Biochemist: A tryptophan on a strand marks this site, alongside helices and an acidic loop. The target is an SMI1/KNR4 family protein from Pirellulaceae, possibly one domain of it.

Target sequence: MTLRDDEILEVFRELPGHRGSSAAELDATEKLLGIKFPVQYREFMELDSNRLCIAEIAAPLSHLAKLHVCATELLERDGFEFRLQADDVVFAWDEIYAFLFFKADGSNDPATWMFNYNDSESDGKPVVISESLTGYFTDRLRQYLNLSWH

Starting nanobody: QVQLVESGGGSVQAGGSLRLSCAASGRTDSIRLTAWFRQAPGKERENVAVISWRTGRTYYAESVKGRFTISRDNAKNTVYLQMNSLKPEDTAVYYCAALSIFFPIYYSGDFVDYWGQGTQVTVSS

Co-folded model of the target and the binder:
Amino acid sequence: MTLRDDEILEVFRELPGHRGSSAAELDATEKLLGIKFPVQYREFMELDSNRLCIAEIAAPLSHLAKLHVCATELLERDGFEFRLQADDVVFAWDEIYAFLFFKADGSNDPATWMFNYNDSESDGKPVVISESLTGYFTDRLRQYLNLSWH
Amino acid sequence: QVQLVESGGGSVQAGGSLRLSCAASGRTDSIRLTAWFRQAPGKERENVAVISWRTGRTYYAESVKGRFTISRDNAKNTVYLQMNSLKPEDTAVYYCAALSIFFPIYYSGDFVDYWGQGTQVTVSS
């Protein structure tokens, strides 16, 4: 039996022991990066950024500036044509395969992009892996909750 | 705590080979990634290769692809760097690094939790 997206979010919100980022931490990070976070990003991180980090769904706020720098340097060093912009937020890293980002463009719930840098069949372009941050978080949380359920 | 001990460095002629070892001891169950970095005189430390302890998947810097191979022996808690077709520009101190973070930033070394002391590799013309 597969839970719907709204059911997954409800289960996640009802878990005990949430440890989220504060509004002040998010505000400070926005100032550091020169961007405004989407509403949906803030809500997930405020709810339980710690569990999202442990589950490898989203990096800690303290890593975001360095993730952008490292992704930029990797793209240059490995000779990719794609370039990150200042309003791209690199917010997760899929082990040693890919980095994930969204554009802080004023949308409350922007698309999630992946750039796969360690796949010989990649065409060197980012791809949309979810039409929204909510969709991305829900899909990854489904996987995490299924492992915890078993 | 984790301790990392490198060995296998030395001097070799261009075109030669060396095999570096990094033995890990202590609380090694927290390690997610092991990486090799190198630092040539007057240059910043740079990532050379990474291996995931969870998946065994590897990453290589473009400058070493096809020449270097990173591998692990889980029974010995040891990671190896096989360096073939060595060039003078490979001359550097090579450092073993361990990371406990699943979202690794291995290029700059900023997220490295543990460093080894380094081993010198010298490649002469």

Structural biologist: Every structure and binding effect here is computed, not measured. Numbering runs sequentially along each chain, without antibody conventions. The binder's CDR2 meets the target's loop around E95, while CDR3 reaches that tryptophan, W93, and helical residues such as K66. We compare each variant with the reference, the best design so far.

Biochemist: Would the binder bind better or worse after V50I, T58N and Y106D?

Structural biologist: Neither; it is predicted to be similar. In CDR2, I50 rests more fully against the target's I96, and N58 keeps the backbone hydrogen bond to N118. CDR3's D106 gives up the tyrosine's contact with target Y117. Gains and losses may cancel, and the reference stays.

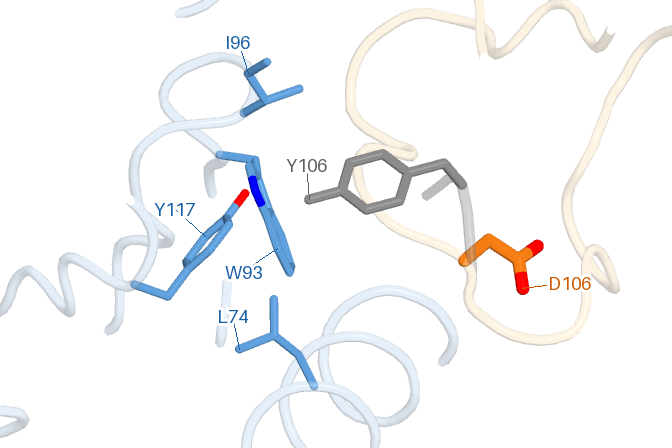
Y106D near the target's L74, W93, I96 and Y117, with the old side chain gray, the new one orange and target residues blue. Here and below, any dashes link polar atoms that lie close in one sampled model; the description keeps to bonds found in a majority of the models.

Biochemist: After T58G, I101Y and F102L, how well does it bind?

Structural biologist: Probably less well, by prediction. The binder's F102 lies against target E56 in the reference, while I101 has no lasting contact. The variant has no reliable placement, so contacts can't explain the drop.

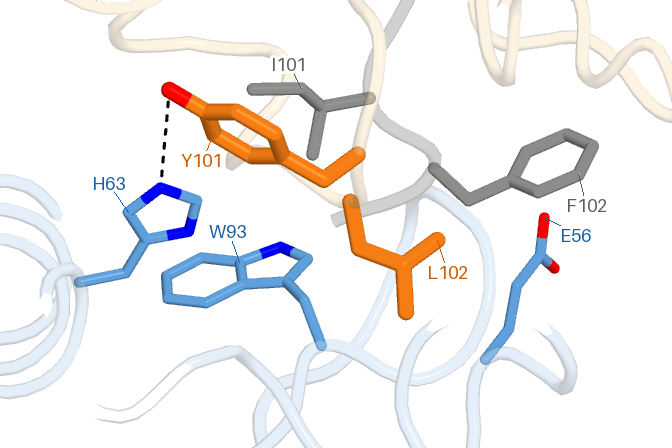
F102L and I101Y near the target's E56, H63 and W93.

Biochemist: Does the V50R, T58H, F102G variant show enhanced affinity?

Structural biologist: No, predicted affinity is diminished, and the pose is uncertain. Putting a charge near the target's hydrophobic I96 or removing the ring beside E56 could each be costly.

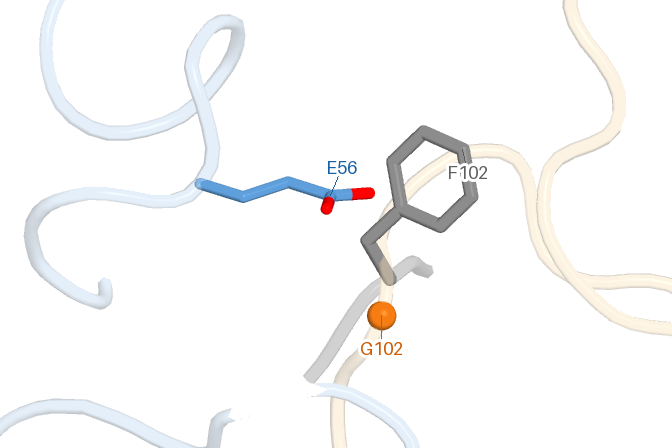
F102G near the target's E56.

Biochemist: Is the Y107F, S108G, F111I variant tighter or looser?

Structural biologist: Looser, by prediction. In the reference, CDR3's Y107 leans on target E73 and R77, and F111 on K66. The swaps remove hydroxyls and a ring, but without a dependable pose I can't assign blame.

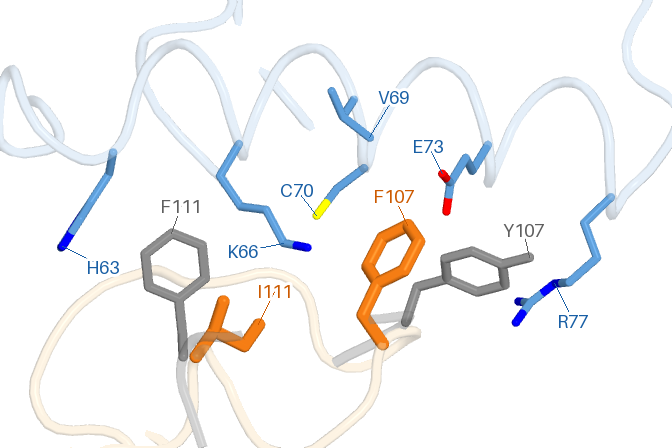
Y107F and F111I near the target's H63, K66, E73 and R77.

Biochemist: Does R32K reduce the hold on the target?

Structural biologist: No, the predicted hold becomes firmer. This CDR1 arginine has no stable partner, whereas lysine forms a salt bridge with target E56. The binder shifts, R54 gains a salt bridge to D94, and T58's backbone bond moves from N118 to Y97. Both side chains are positive, so the shorter lysine presumably fits better. This becomes the reference.

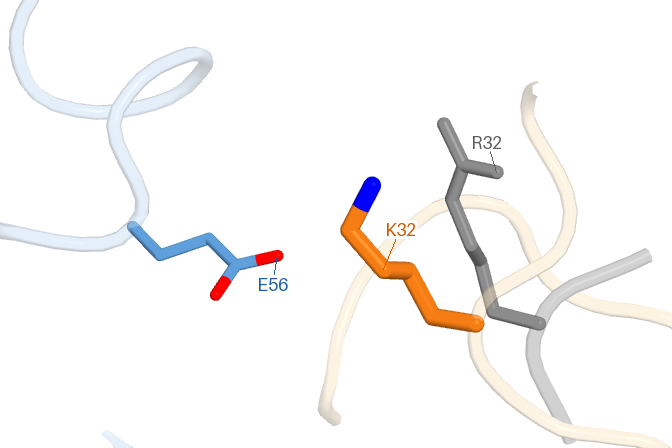
R32K near the target's E56.

Biochemist: Would it bind better or worse after F111L?

Structural biologist: Worse, the model suggests. The binder's F111 now sits against target H63, but leucine only grazes K66, and R54 loses its bridge to D94. A flat ring seems to suit this helix better than a branched chain.

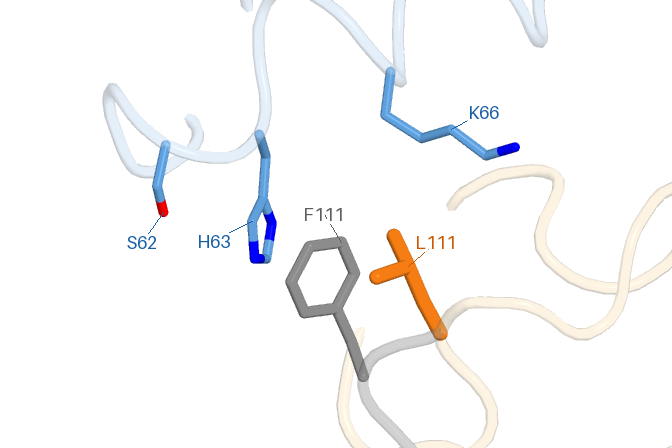
F111L near the target's S62, H63 and K66.

Biochemist: How well does it bind with V50H, F102Y and F111S?

Structural biologist: Far less well, as computed. All add polarity where the reference has nonpolar side chains: V50 against target I96, F102 against E56 and E95, and F111 against H63. No trustworthy pose emerges to show which matters.

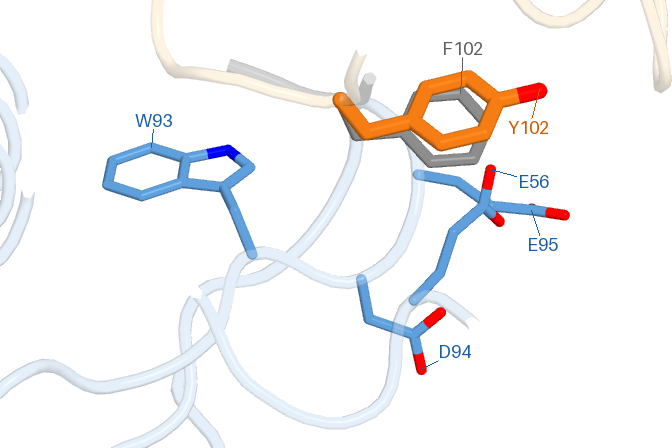
F102Y near the target's E56, W93, D94 and E95.

Biochemist: Do I51Y, F103R and P104W enhance affinity?

Structural biologist: No, computed affinity falls sharply. CDR3's F103 and P104 normally cover the target's H63, K66, L67, C70 and W93. Arginine might be repelled by K66, and tryptophan might crowd the patch, though the placement is too uncertain to tell.

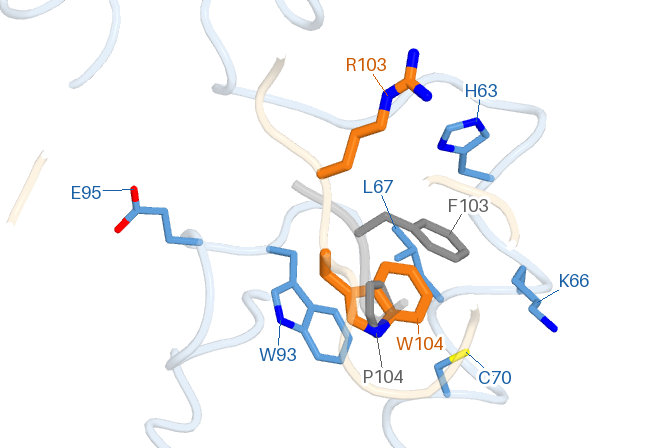
P104W and F103R near the target's K66, L67, C70 and W93.

Biochemist: Is F102N tighter or looser?

Structural biologist: Looser in the model. Asparagine still touches target E95 but leaves E56, and the binder's R54 loses its bridge to D94. The phenyl ring plausibly covers the carbon stretches of these glutamates and steadies the charge pairs nearby.

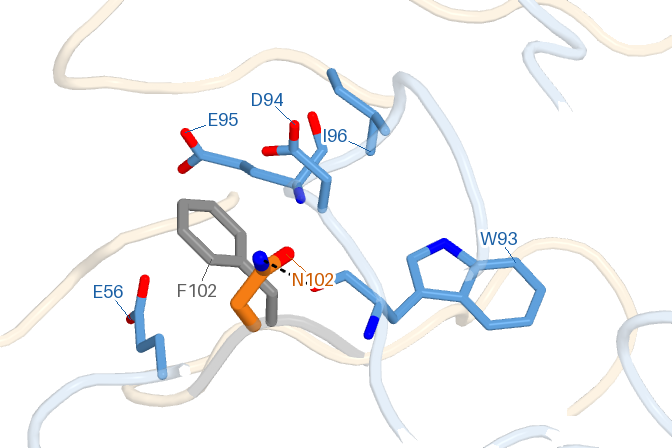
F102N near the target's E56, D94 and E95.

Biochemist: Do F102L, Y107K and F111Y weaken the hold?

Structural biologist: Yes, the predicted hold is greatly reduced. L102 trades the target's glutamates for W93, and Y111 moves from H63 to K66 and C70. K107 abandons the helix that tyrosine covers from K66 to E73. The binder's D110 also loses its salt bridge with K66, so the damage looks widespread.

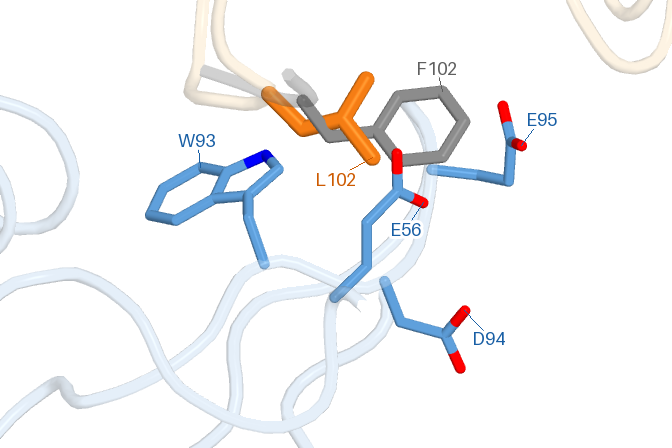
F102L near the target's E56, W93 and E95.

Biochemist: Would the binder bind better or worse after I101T, F102Y and S108E?

Structural biologist: It is expected to bind much worse. E108 gains a salt bridge with target K66, and Y102 keeps the glutamate contacts. But T101 leaves H63, the pose moves, and the binder's R54 loses its bridges to E56 and D94. A new charge pair needn't repay a disturbed interface.

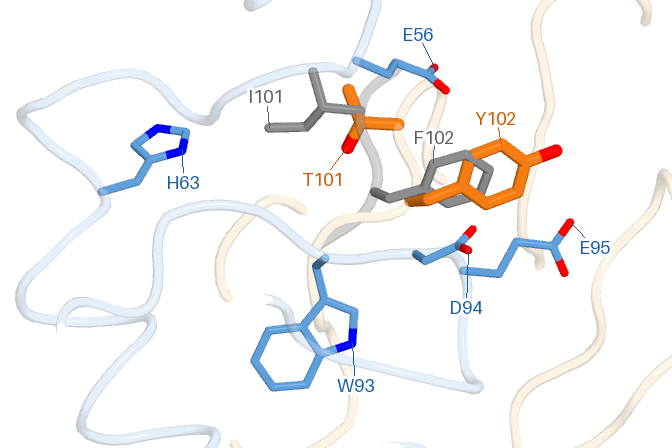
F102Y and I101T near the target's E56, H63 and E95.

Biochemist: And how does it bind after L33V, S52G and Y106E?

Structural biologist: Far more weakly, the model predicts. Glycine removes the CDR2 hydroxyl that hydrogen-bonds to target E95, and glutamate replaces a ring lying on L74 and R77. With no settled pose, both remain only suspects.

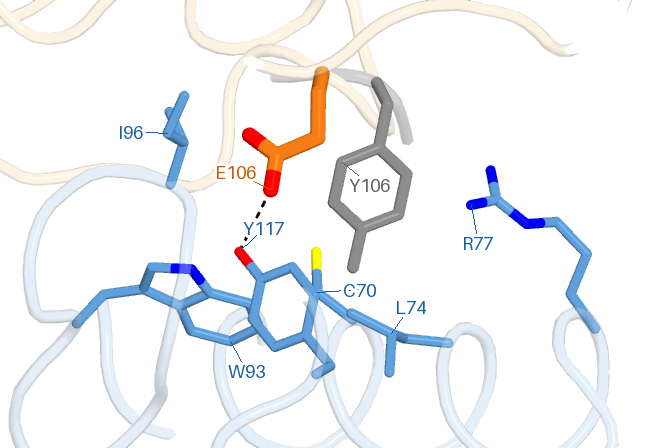
Y106E near the target's L74, R77 and I96.

Biochemist: Does I101Y alone enhance affinity?

Structural biologist: No, expected affinity is greatly diminished. Isoleucine nestles against target H63, while tyrosine finds no lasting partner. The binder shifts and T58 loses its backbone bond to Y97. The position seems to prefer a compact hydrophobic side chain.

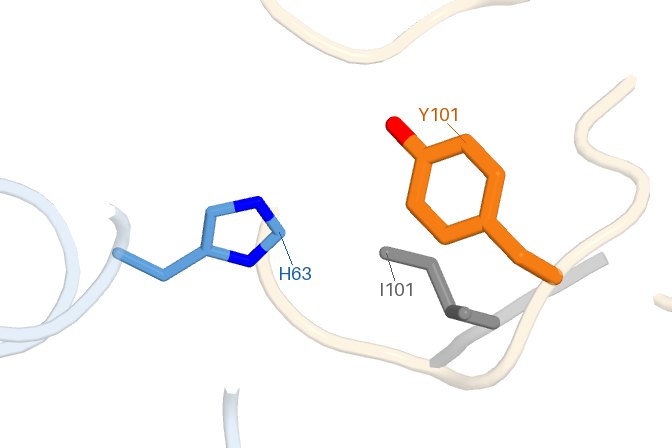
I101Y near the target's H63.

Biochemist: Tighter or looser with T55Y, F103W and F111T?

Structural biologist: Far looser, by prediction. The swaps replace a threonine hydrogen-bonded to target E95, enlarge the ring on L67 and remove the ring on H63. The model can't place this variant reliably, so the cause stays open.

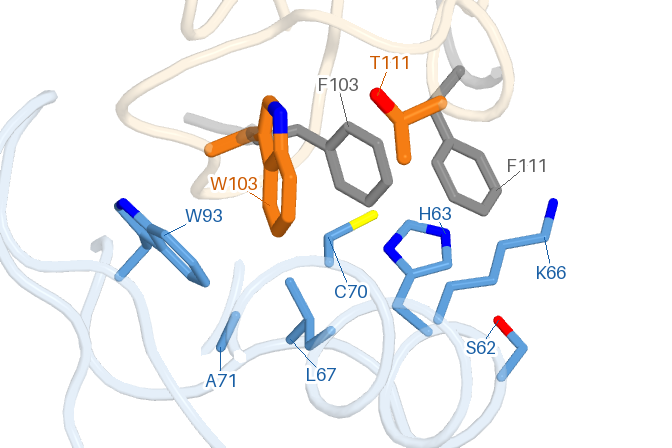
F103W and F111T near the target's H63, K66 and L67.

Biochemist: Does F103S reduce the hold?

Structural biologist: Yes, the computed hold is reduced. Phenylalanine spans the target's H63, K66 and L67, whereas serine merely brushes W93 and E95. It is probably too small and polar to cover that helical surface.

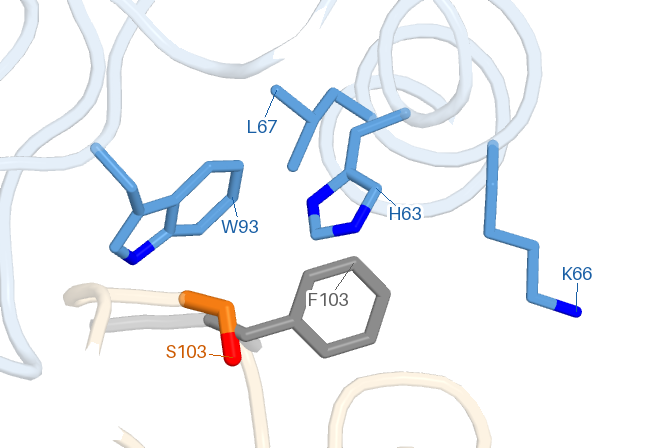
F103S near the target's H63, K66, L67 and W93.

Biochemist: Better or worse after P104V?

Structural biologist: Worse, according to the prediction. Valine keeps target L67 and W93 but loses C70, and the binder moves, breaking R54's bridge to D94. Proline may supply both a close fit and a stiffer CDR3.

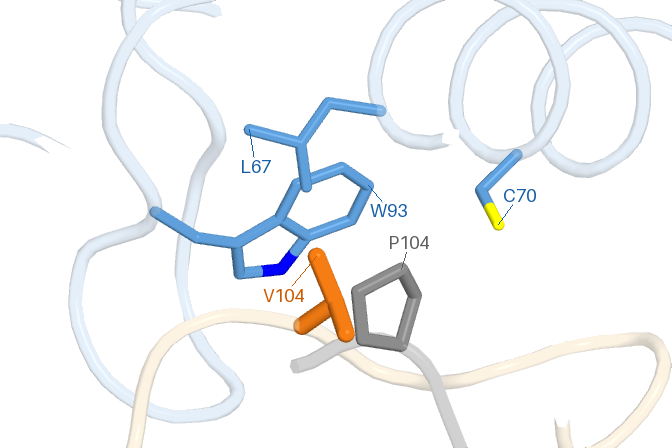
P104V near the target's L67, C70 and W93.

Biochemist: After R57A, T58I and Y106F, how well does it bind?

Structural biologist: Far better than before, as modelled. Position 57 touches the target only lightly either way, and I58 keeps the backbone bond to Y97. F106 retains L74 and exchanges R77 for I96, a hydrophobic setting that should suit a ring without a hydroxyl. The binder's F102 also gains W93 and D94, and Y107 gains L74. No single swap can take the credit, but all join K32 in the new reference.

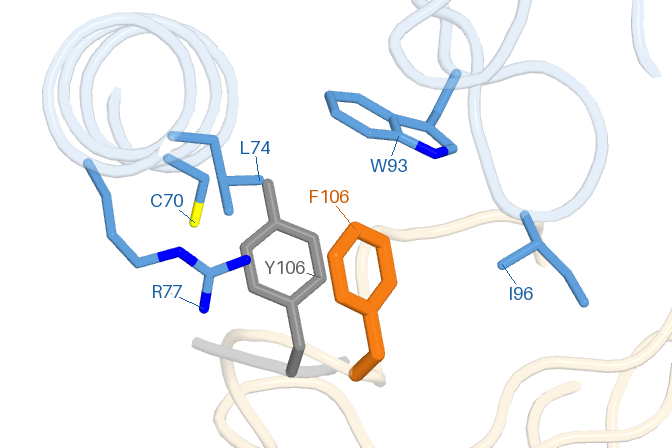
Y106F near the target's L74, R77, W93 and I96.

Biochemist: Does K32H enhance affinity?

Structural biologist: No, modelled affinity drops steeply. Histidine, shorter and mostly neutral, offers target E56 a hydrogen bond in place of the salt bridge. The pose shifts, and the binder loses R54's bridge to D94 and I58's bond to Y97. Both charge and reach appear to matter.

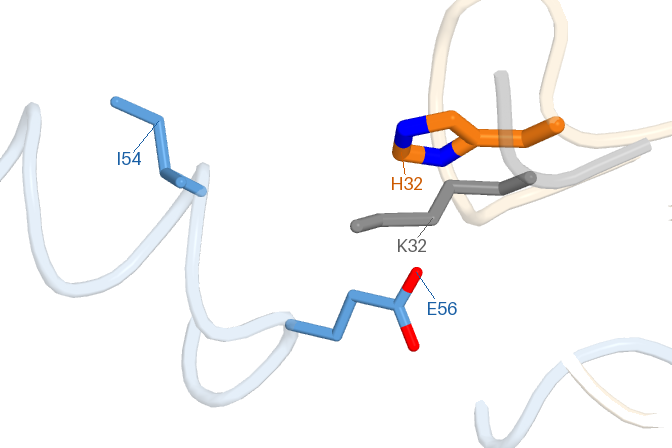
K32H near the target's I54 and E56.

Biochemist: Which design is best overall?

Structural biologist: The one carrying R32K, R57A, T58I and Y106F. It is predicted to bind far better than the start, with a confidently modelled interface.

Final sequence: QVQLVESGGGSVQAGGSLRLSCAASGRTDSIKLTAWFRQAPGKERENVAVISWRTGAIYYAESVKGRFTISRDNAKNTVYLQMNSLKPEDTAVYYCAALSIFFPIFYSGDFVDYWGQGTQVTVSS

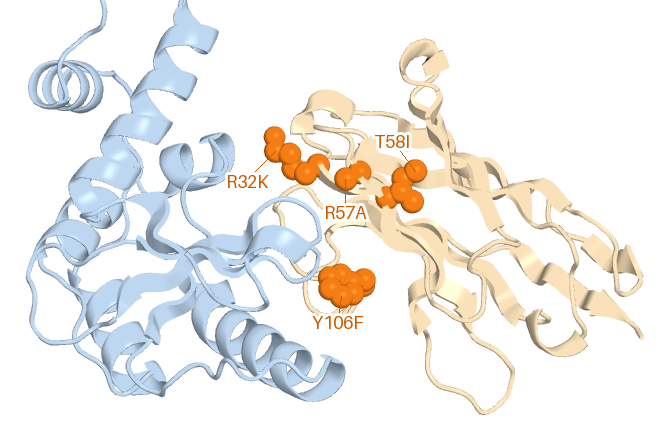
The final complex, with the target pale blue, the binder pale orange and the side chains that differ from the start as orange spheres.

Biochemist: What does this target want from a binder?

Structural biologist: The predictions favor positive charges and hydroxyls at the target's acidic E56, D94 and E95. The binder supplies K32, specifically lysine, and R54 for salt bridges, with S52 and T55 for hydrogen bonds. Position 58 reaches target Y97 through its backbone.

Across W93 and the helices, they favor a largely hydrophobic CDR3: compact I101, rigid P104, and phenylalanines at 102, 103 and 111. The best design also sets F106 against target L74 and I96, Y107 against E73 and D110 against K66, though no variant isolates those roles.

They disfavor bulk at 101, replacing the proline at 104, exchanging the rings at 102, 103 or 111 for smaller side chains, and losing the charge at 32. Variants predicted to be weaker often lose the bridge from R54 to target D94, so each swap is best judged by its effect on the whole interface.